A binder for two long helices faces an awkward chemical problem: it must cover a narrow strip of hydrophobic side chains while accommodating the charged and polar groups beside them. That was the surface offered by our target, the flagellar export protein FliJ from Planktomarina.

Target sequence: MSRKARLYELMVKRENIELRRKAEVLNELISDQDVLRDLDQKLARMVEENQLEPGPQSVQTLRSKAWYGREMARQQEFTANRLEFLGQEIVTNRNLLAQNKNKERIIADKALEHRKAVALDNDQRAETLMPSKPHSRRF

The starting minibinder, 67 residues long: MTREEIEEAARALIESVREELKEEGHPTDKQAVLFRVIIIYNRSLGRFDDEARILKRALKILLKEVS

The two are predicted to dock like this:
């Protein structure tokens, strides 16, 4: 195997490692997005369940509901903002993964071209080292 | 970490959060514990280590328990 063929093999291996790493990141982002969607639904339900019921309420109950209402709203806003940001991150990471796949394809094409060139050169070298029968052809 | 180790650690985390709420004088019901874990999980977003996986599993357990 030529030195250049070995280099192409190492380049493809490096791209494959990077592709796996990016795929893992993408999978974690998608998993987080799924969890945050569930959170958004649960927070909406918790906000509804925190509504004051008709009738007299203790001061302690009113303070507790007010505190939870503020914190739930804060977390719901944070979750919604994070979902939007995750959507953008997922698109970005899909594009990076596609770029890595394209790089790998280009390297594989170059490796194939090199193998064809080496095979041609080996055939020509073998013809030069093995006595051809040029006197047979000239005669 | 194995899946079983993450599960065990997630359940231990839930109990730790419940004890913290108790020490702080807050409610310790499932909704209160869920709400505290939501806050911690939202702080941990973007991490992909074992601690983040434990938090995510704890959250999933609590989400199924609170309807």
């Amino acid at each position: 195997m030529s030195r250049k063929a070995r280099l192409y093999e190492l380049m493809v291996k490096r791209e494959n490692i990077e592709l796996r790493r990016k795929a893992e990141v993408l999978n974690e982002l998608i998993s987080d997005q799924d969890v945050l969607r569930d959170l958004d639904q649960k927070l909406a339900r918790m906000v509804e369940e925190n509504q004051l019921e008709p009738g007299p309420q203790s001061v302690q109950t009113l303070r507790s509901k007010a505190w939870y209402g503020r914190e739930m709203a804060r977390q719901q806003e944070f979750t919604a903002n994070r979902l939007e940001f995750l959507g953008q991150e997922i698109v970005t990471n899909r594009n990076l993964l596609a770029q890595n796949k394209n790089k790998e394809r280009i390297i594989a094409d170059k490796a194939l071209e090199h193998r064809k060139a080496v095979a041609l050169d080996n055939d020509q070298r073998a013809e030069t080292l093995m006595p051809s029968k040029p006197h047979s052809r000239r005669f | 970490m194995t899946r079983e180790e993450i599960e065990e650690a997630a359940r231990a985390l839930i109990e730790s959060v419940r004890e913290e709420l108790k020490e702080e004088g807050h409610p310790t019901d499932k909704q209160a514990v869920l709400f505290r874990v939501i806050i911690i999980y939202n702080r941990s977003l973007g991490r992909f280590d074992d601690e983040a996986r434990i938090l995510k599993r704890a959250l999933k357990i609590l989400l199924k328990e609170v309807s």

Every structure and every effect on binding here was computed, and none was measured. In the starting model, the binder's second and third helices lay against FliJ. Each design was built from, and compared with, the best design so far. Residues are the binder's unless assigned to the target.

## Design 1

Ile39→Leu + Asn42→Gln + Leu59→Lys + Leu63→Tyr was predicted to impair binding severely. No reliable pose emerged, so we can only infer why. Leu59 had rested on target Val35 and Leu39, an unlikely home for a charge, and lengthening Asn42 may have disturbed its hydrogen bond to target Gln75.

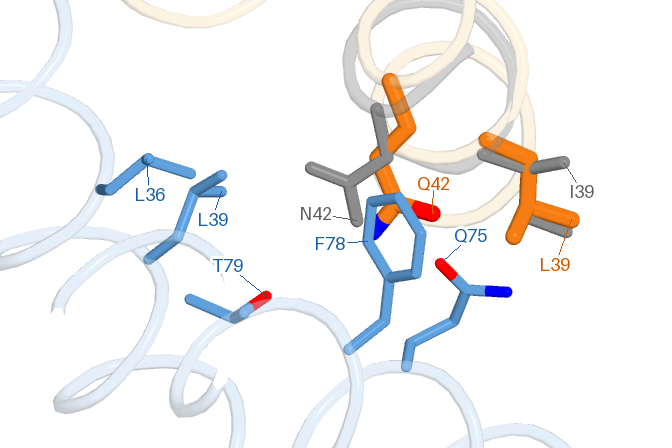
Asn42→Gln and Ile39→Leu overlaid on the earlier pose, with old side chains gray, new ones orange, and target residues, including Gln75, Phe78 and Thr79, blue. Each close-up shows one of several predicted models, with close polar atoms joined by dashes; some don't hold up in repeat predictions, and the text doesn't count them.

## Design 2

For Leu45→Val + Phe48→Gln + Lys60→Arg + Leu63→Arg, the predicted effect was negative. Arg63 gained a salt bridge to target Asp38, but loop position 48 stopped packing against target Glu28 and Leu29, and Arg53 lost its bridge to that glutamate. Tyr41 also left target Leu36. The scattered losses apparently outweighed the gains.

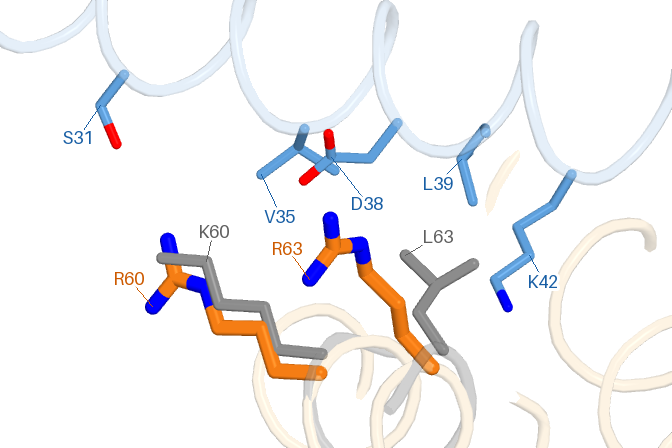
Leu63→Arg and Lys60→Arg beside target Val35, Asp38 and Lys42.

## Design 3

Phe48→Gly + Lys60→Gly left predicted binding about the same. Gone were the ring against target Glu28 and Leu29 and the lysine against target Val35, suggesting that neither was essential. The starting design stayed.

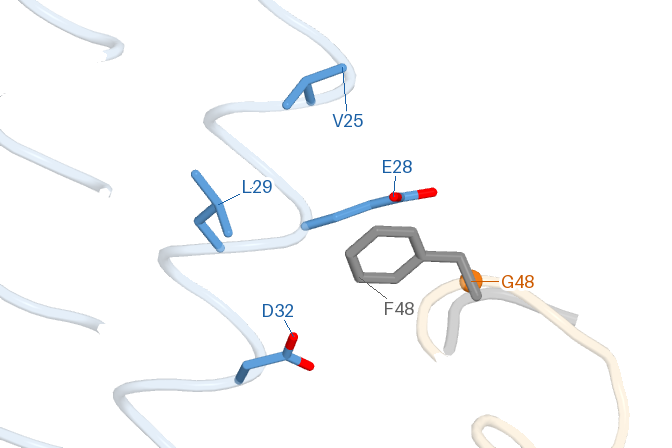
Phe48→Gly near target Glu28 and Leu29.

## Design 4

Leu59→Val, in the third helix, was predicted to improve binding and was kept. Valine still met target Val35 but no longer reached target Leu39. Farther away, loop residues His26 and Pro27 settled against target Trp67, the proline also meeting target Tyr68, while Asn42 lost its hydrogen bond. The shorter side chain may have let the binder shift toward those aromatic rings.

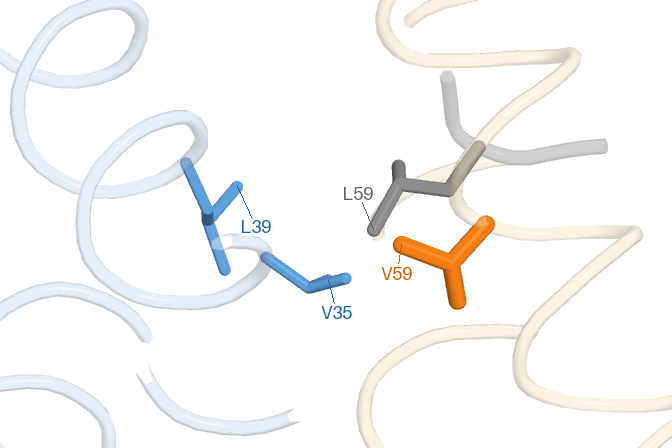
Leu59→Val opposite target Val35 and Leu39.

## Design 5

Ile39→Gly, in the second helix, was expected to make little difference and was set aside. By now the isoleucine only grazed target Gln75, as did glycine, so there was probably little to lose.

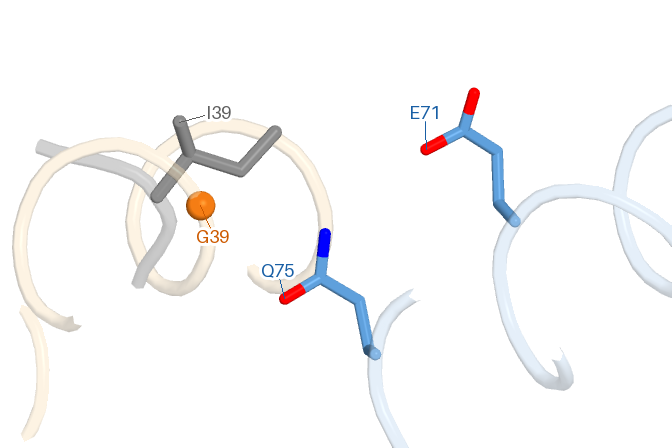
Ile39→Gly with target Glu71 and Gln75.

## Design 6

Phe35→Leu + Leu45→Ala was predicted to boost binding, and both swaps went forward. In the second helix, Leu35 retained target Tyr68, Glu71 and Met72 while giving up target Leu43, Met46 and Gln75. Ala45 still touched target Arg82. Meanwhile, Ala32 reached target Tyr68 and Ile38 reached target Leu43. Less bulk may have let these neighbors approach, though neither swap was tested alone.

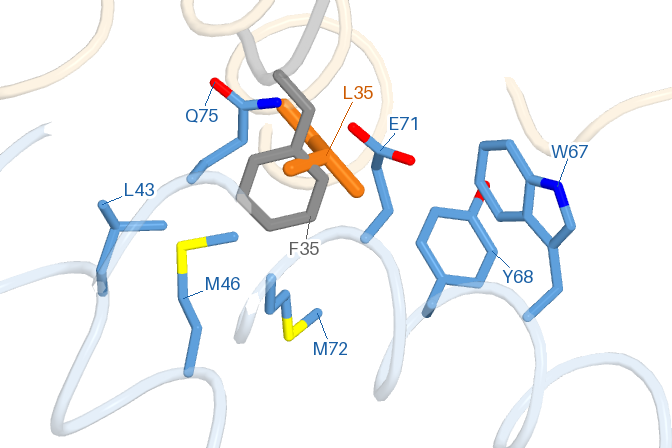
Phe35→Leu among target Met46, Tyr68, Glu71 and Met72.

## Design 7

The predicted effect of Phe48→Lys was neutral, so phenylalanine stayed. Lysine traded the ring's packing for a salt bridge to target Asp32, while Arg53 and Lys56 lost theirs to target Glu28. Extra positive charge seemed merely to rearrange the pairing at this acidic patch.

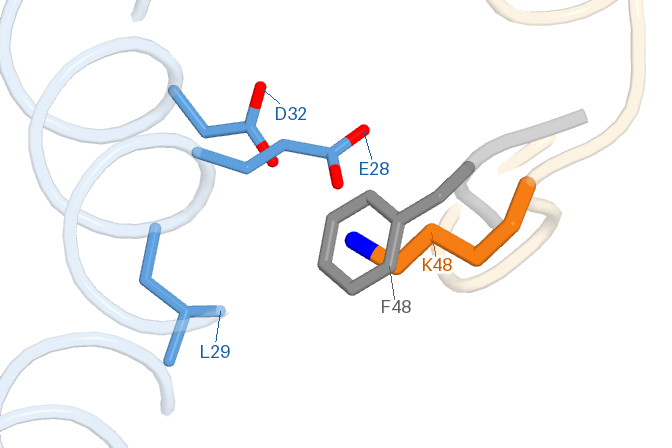
Phe48→Lys near target Glu28, Leu29 and Asp32.

## Design 8

Gln31→Asn, in the second helix, scarcely changed predicted binding and was not adopted. Both amides lay against target Met46. Asparagine hydrogen-bonded to target Lys42, but Val66 lost its backbone hydrogen bond to that lysine, perhaps an even exchange. A new salt bridge from Arg47 to target Glu89 brought no evident benefit.

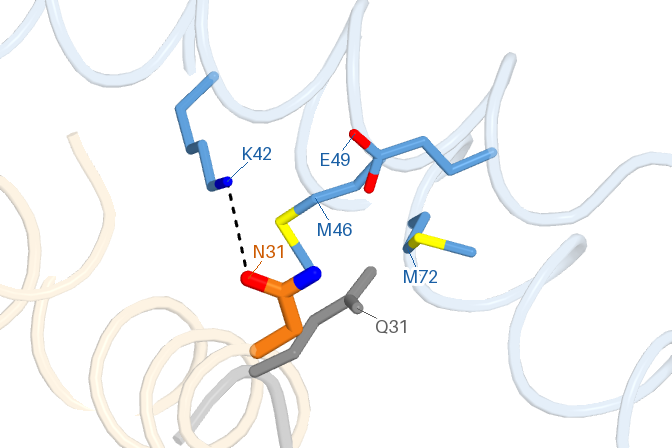
Gln31→Asn beside target Lys42 and Met46.

## Design 9

Arg36→Leu + Ile38→Ala + Ile39→Ala + Ala45→Trp was expected to help, and it became the best design so far. Ala38 kept target Leu39 but released target Leu43 and Gln75, while Ala39 exchanged its packing for a backbone hydrogen bond to that glutamine. Trp45 extended beyond target Arg82 to target Phe85, and position 36 had no lasting contact either way.

Elsewhere, Leu21 and Pro27 met target Trp67, and Asp29 hydrogen-bonded to target Tyr68. Trimming the second helix plausibly allowed a closer fit, but the credit belongs to the swaps as a group.

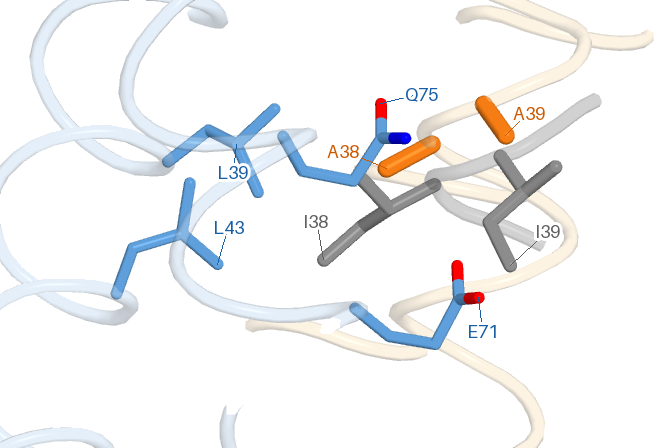
Ile38→Ala and Ile39→Ala facing target Leu39, Leu43, Glu71 and Gln75.

## Design 10

With Trp45→Phe, predicted binding held steady, and tryptophan remained. The smaller ring kept target Arg82 but lost target Phe85, while Leu35 picked up target Gln75. Reaching that phenylalanine therefore looked optional.

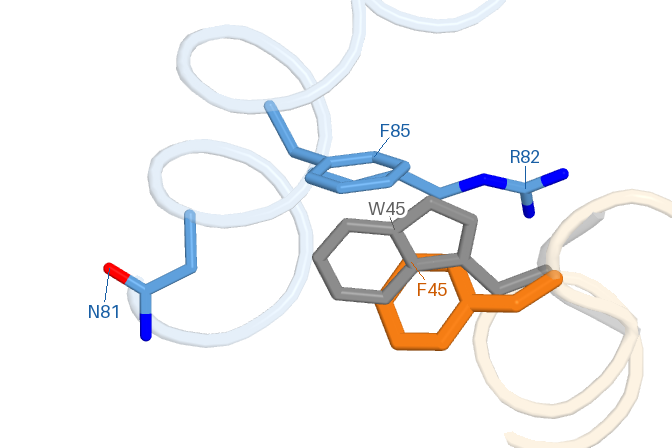
Trp45→Phe beside target Arg82 and Phe85.

## Design 11

Ala39→Lys was expected neither to help nor to hurt, and was dropped. Lysine preserved the backbone hydrogen bond to target Gln75 and added packing there, but brought its charge near target Arg74. Repulsion may have offset the added contact.

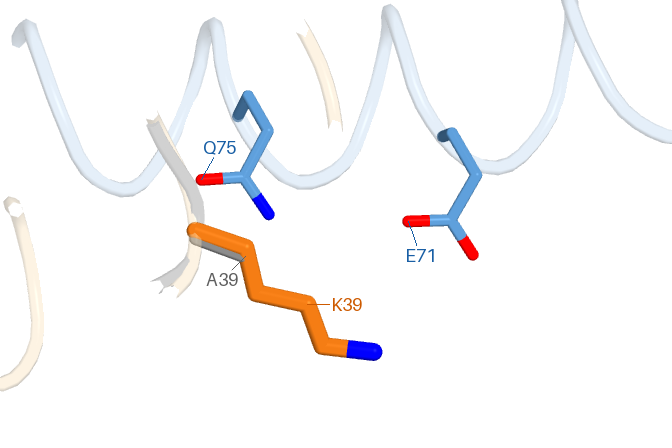
Ala39→Lys with target Glu71 and Gln75.

## Design 12

Pro27→Gln + Leu35→His + Tyr41→Leu + Asn42→Asp was predicted to diminish binding sharply. Position 27 let go of target Trp67 and Tyr68, and His35 lost target Met46 and Tyr68. Leu41, lacking a hydroxyl, could not keep tyrosine's hydrogen bond to target Asp32. Asp42 formed a salt bridge to target Arg82 in place of hydrogen bonds to target Gln75, Thr79 and Arg82. Both packing and polar contacts suffered, so no single swap can be blamed.

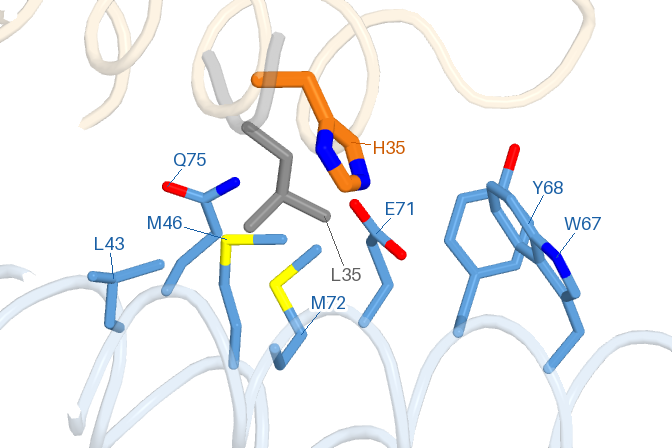
Leu35→His among target Met46, Tyr68, Glu71 and Met72.

## Design 13

The predicted effect of Leu21→Asp + Leu35→Ile + Ser44→Met + Phe48→Asp was strongly negative. In the first helix, Asp21 abandoned target Trp67, as did His26 and Pro27. Ile35, branched nearer the backbone, lost target Met46, and neither Met44 nor Asp48 held a contact. Carboxylates probably suited neither the target's tryptophan nor its acidic patch.

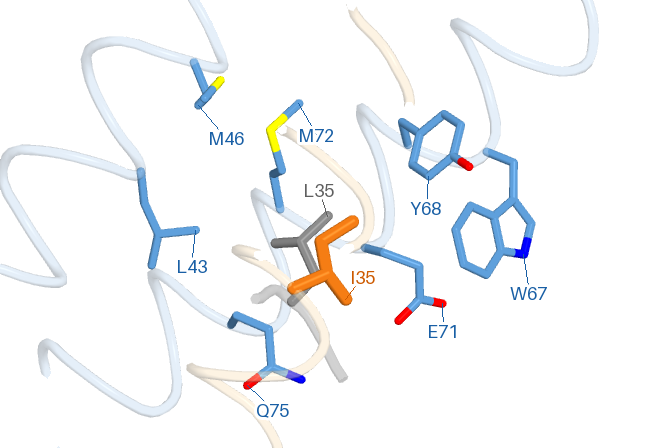
Leu35→Ile facing target Met46, Trp67, Tyr68 and Met72.

## Design 14

Leu35→Gln + Phe48→His was expected to hurt. Gln35 lost target Met46 and Tyr68, His48 merely brushed target Glu28, and the backbone hydrogen bond from Ala39 disappeared. Since position 48 had tolerated glycine and lysine in earlier designs, the likelier cause was a polar amide in the largely hydrophobic surroundings of position 35.

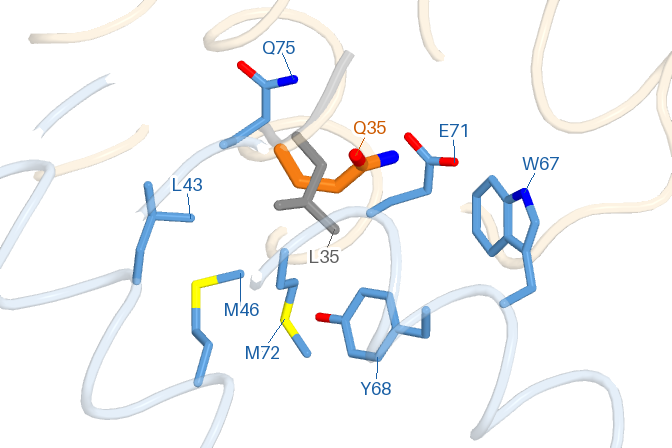
Leu35→Gln near target Met46, Tyr68 and Met72.

## Design 15

Gln31→Met + Tyr41→Glu was predicted to impair binding greatly. Methionine added contacts with target Asn50, Tyr68 and Met72. Glu41 paired with target Arg82 but surrendered the hydrogen bond to target Asp32 and the packing on target Val35. Losing tyrosine may have been costly, although methionine could also have dislodged its neighbors, since Leu21, Pro27 and Asp29 lost contacts with the target's aromatic pair.

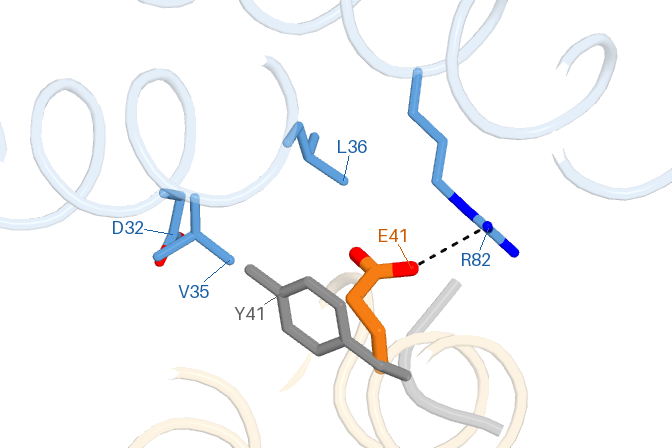
Tyr41→Glu among target Asp32, Val35, Leu36 and Arg82.

## Design 16

Leu21→Ile + Asp29→Glu + Leu35→Phe + Trp45→His was expected to hurt badly. The pose was too uncertain for contacts to explain this. Leu21, Asp29 and Leu35 had all engaged target Trp67 or Tyr68, so reshaping them together may have spoiled the fit.

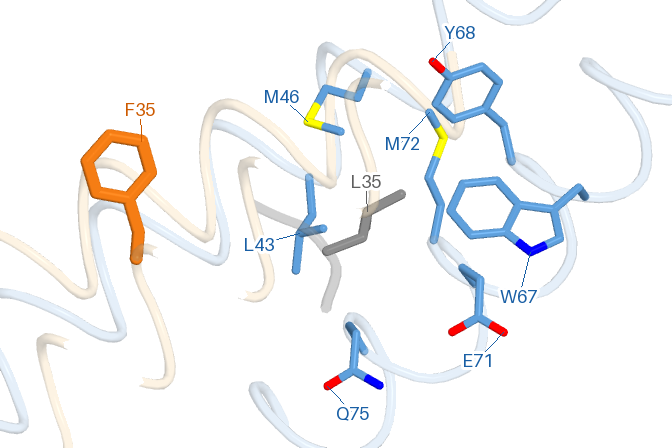
Leu35→Phe overlaid on the earlier pose, near target Met46, Trp67, Tyr68 and Met72.

## What this target wants

The best design overall was design 9, carrying Phe35→Leu + Arg36→Leu + Ile38→Ala + Ile39→Ala + Leu45→Trp + Leu59→Val. It was predicted to bind far better than the start, with a confidently modelled interface.

Its sequence: MTREEIEEAARALIESVREELKEEGHPTDKQAVLLLVAAIYNRSWGRFDDEARILKRAVKILLKEVS

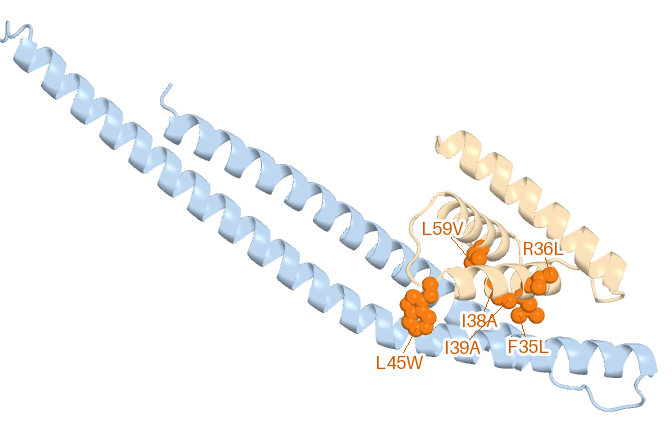
The final complex, with the target pale blue, the binder pale orange, and side chains that differ from the start as orange spheres.

The predictions favored modest side chains along the contacting helices: valine at 59 against target Val35 and, within combined swaps, alanine at 38 and leucine at 35, the latter against target Met46, Tyr68 and Met72. They also favored surrounding target Trp67 and Tyr68 with nonpolar Leu21 and Pro27 and hydrogen-bonding Asp29. Farther along, Tyr41 supplied a ring and a hydroxyl, and Asn42 a neutral amide for target Gln75, Thr79 and Arg82. The evidence for these retained residues came only from combined swaps.

Positions 39 and 48 were permissive, and either tryptophan or phenylalanine served at 45. The predictions argued against polar residues at 35, against charges at 21, 41 or 59, and against sacrificing established packing and hydrogen bonds for a new salt bridge.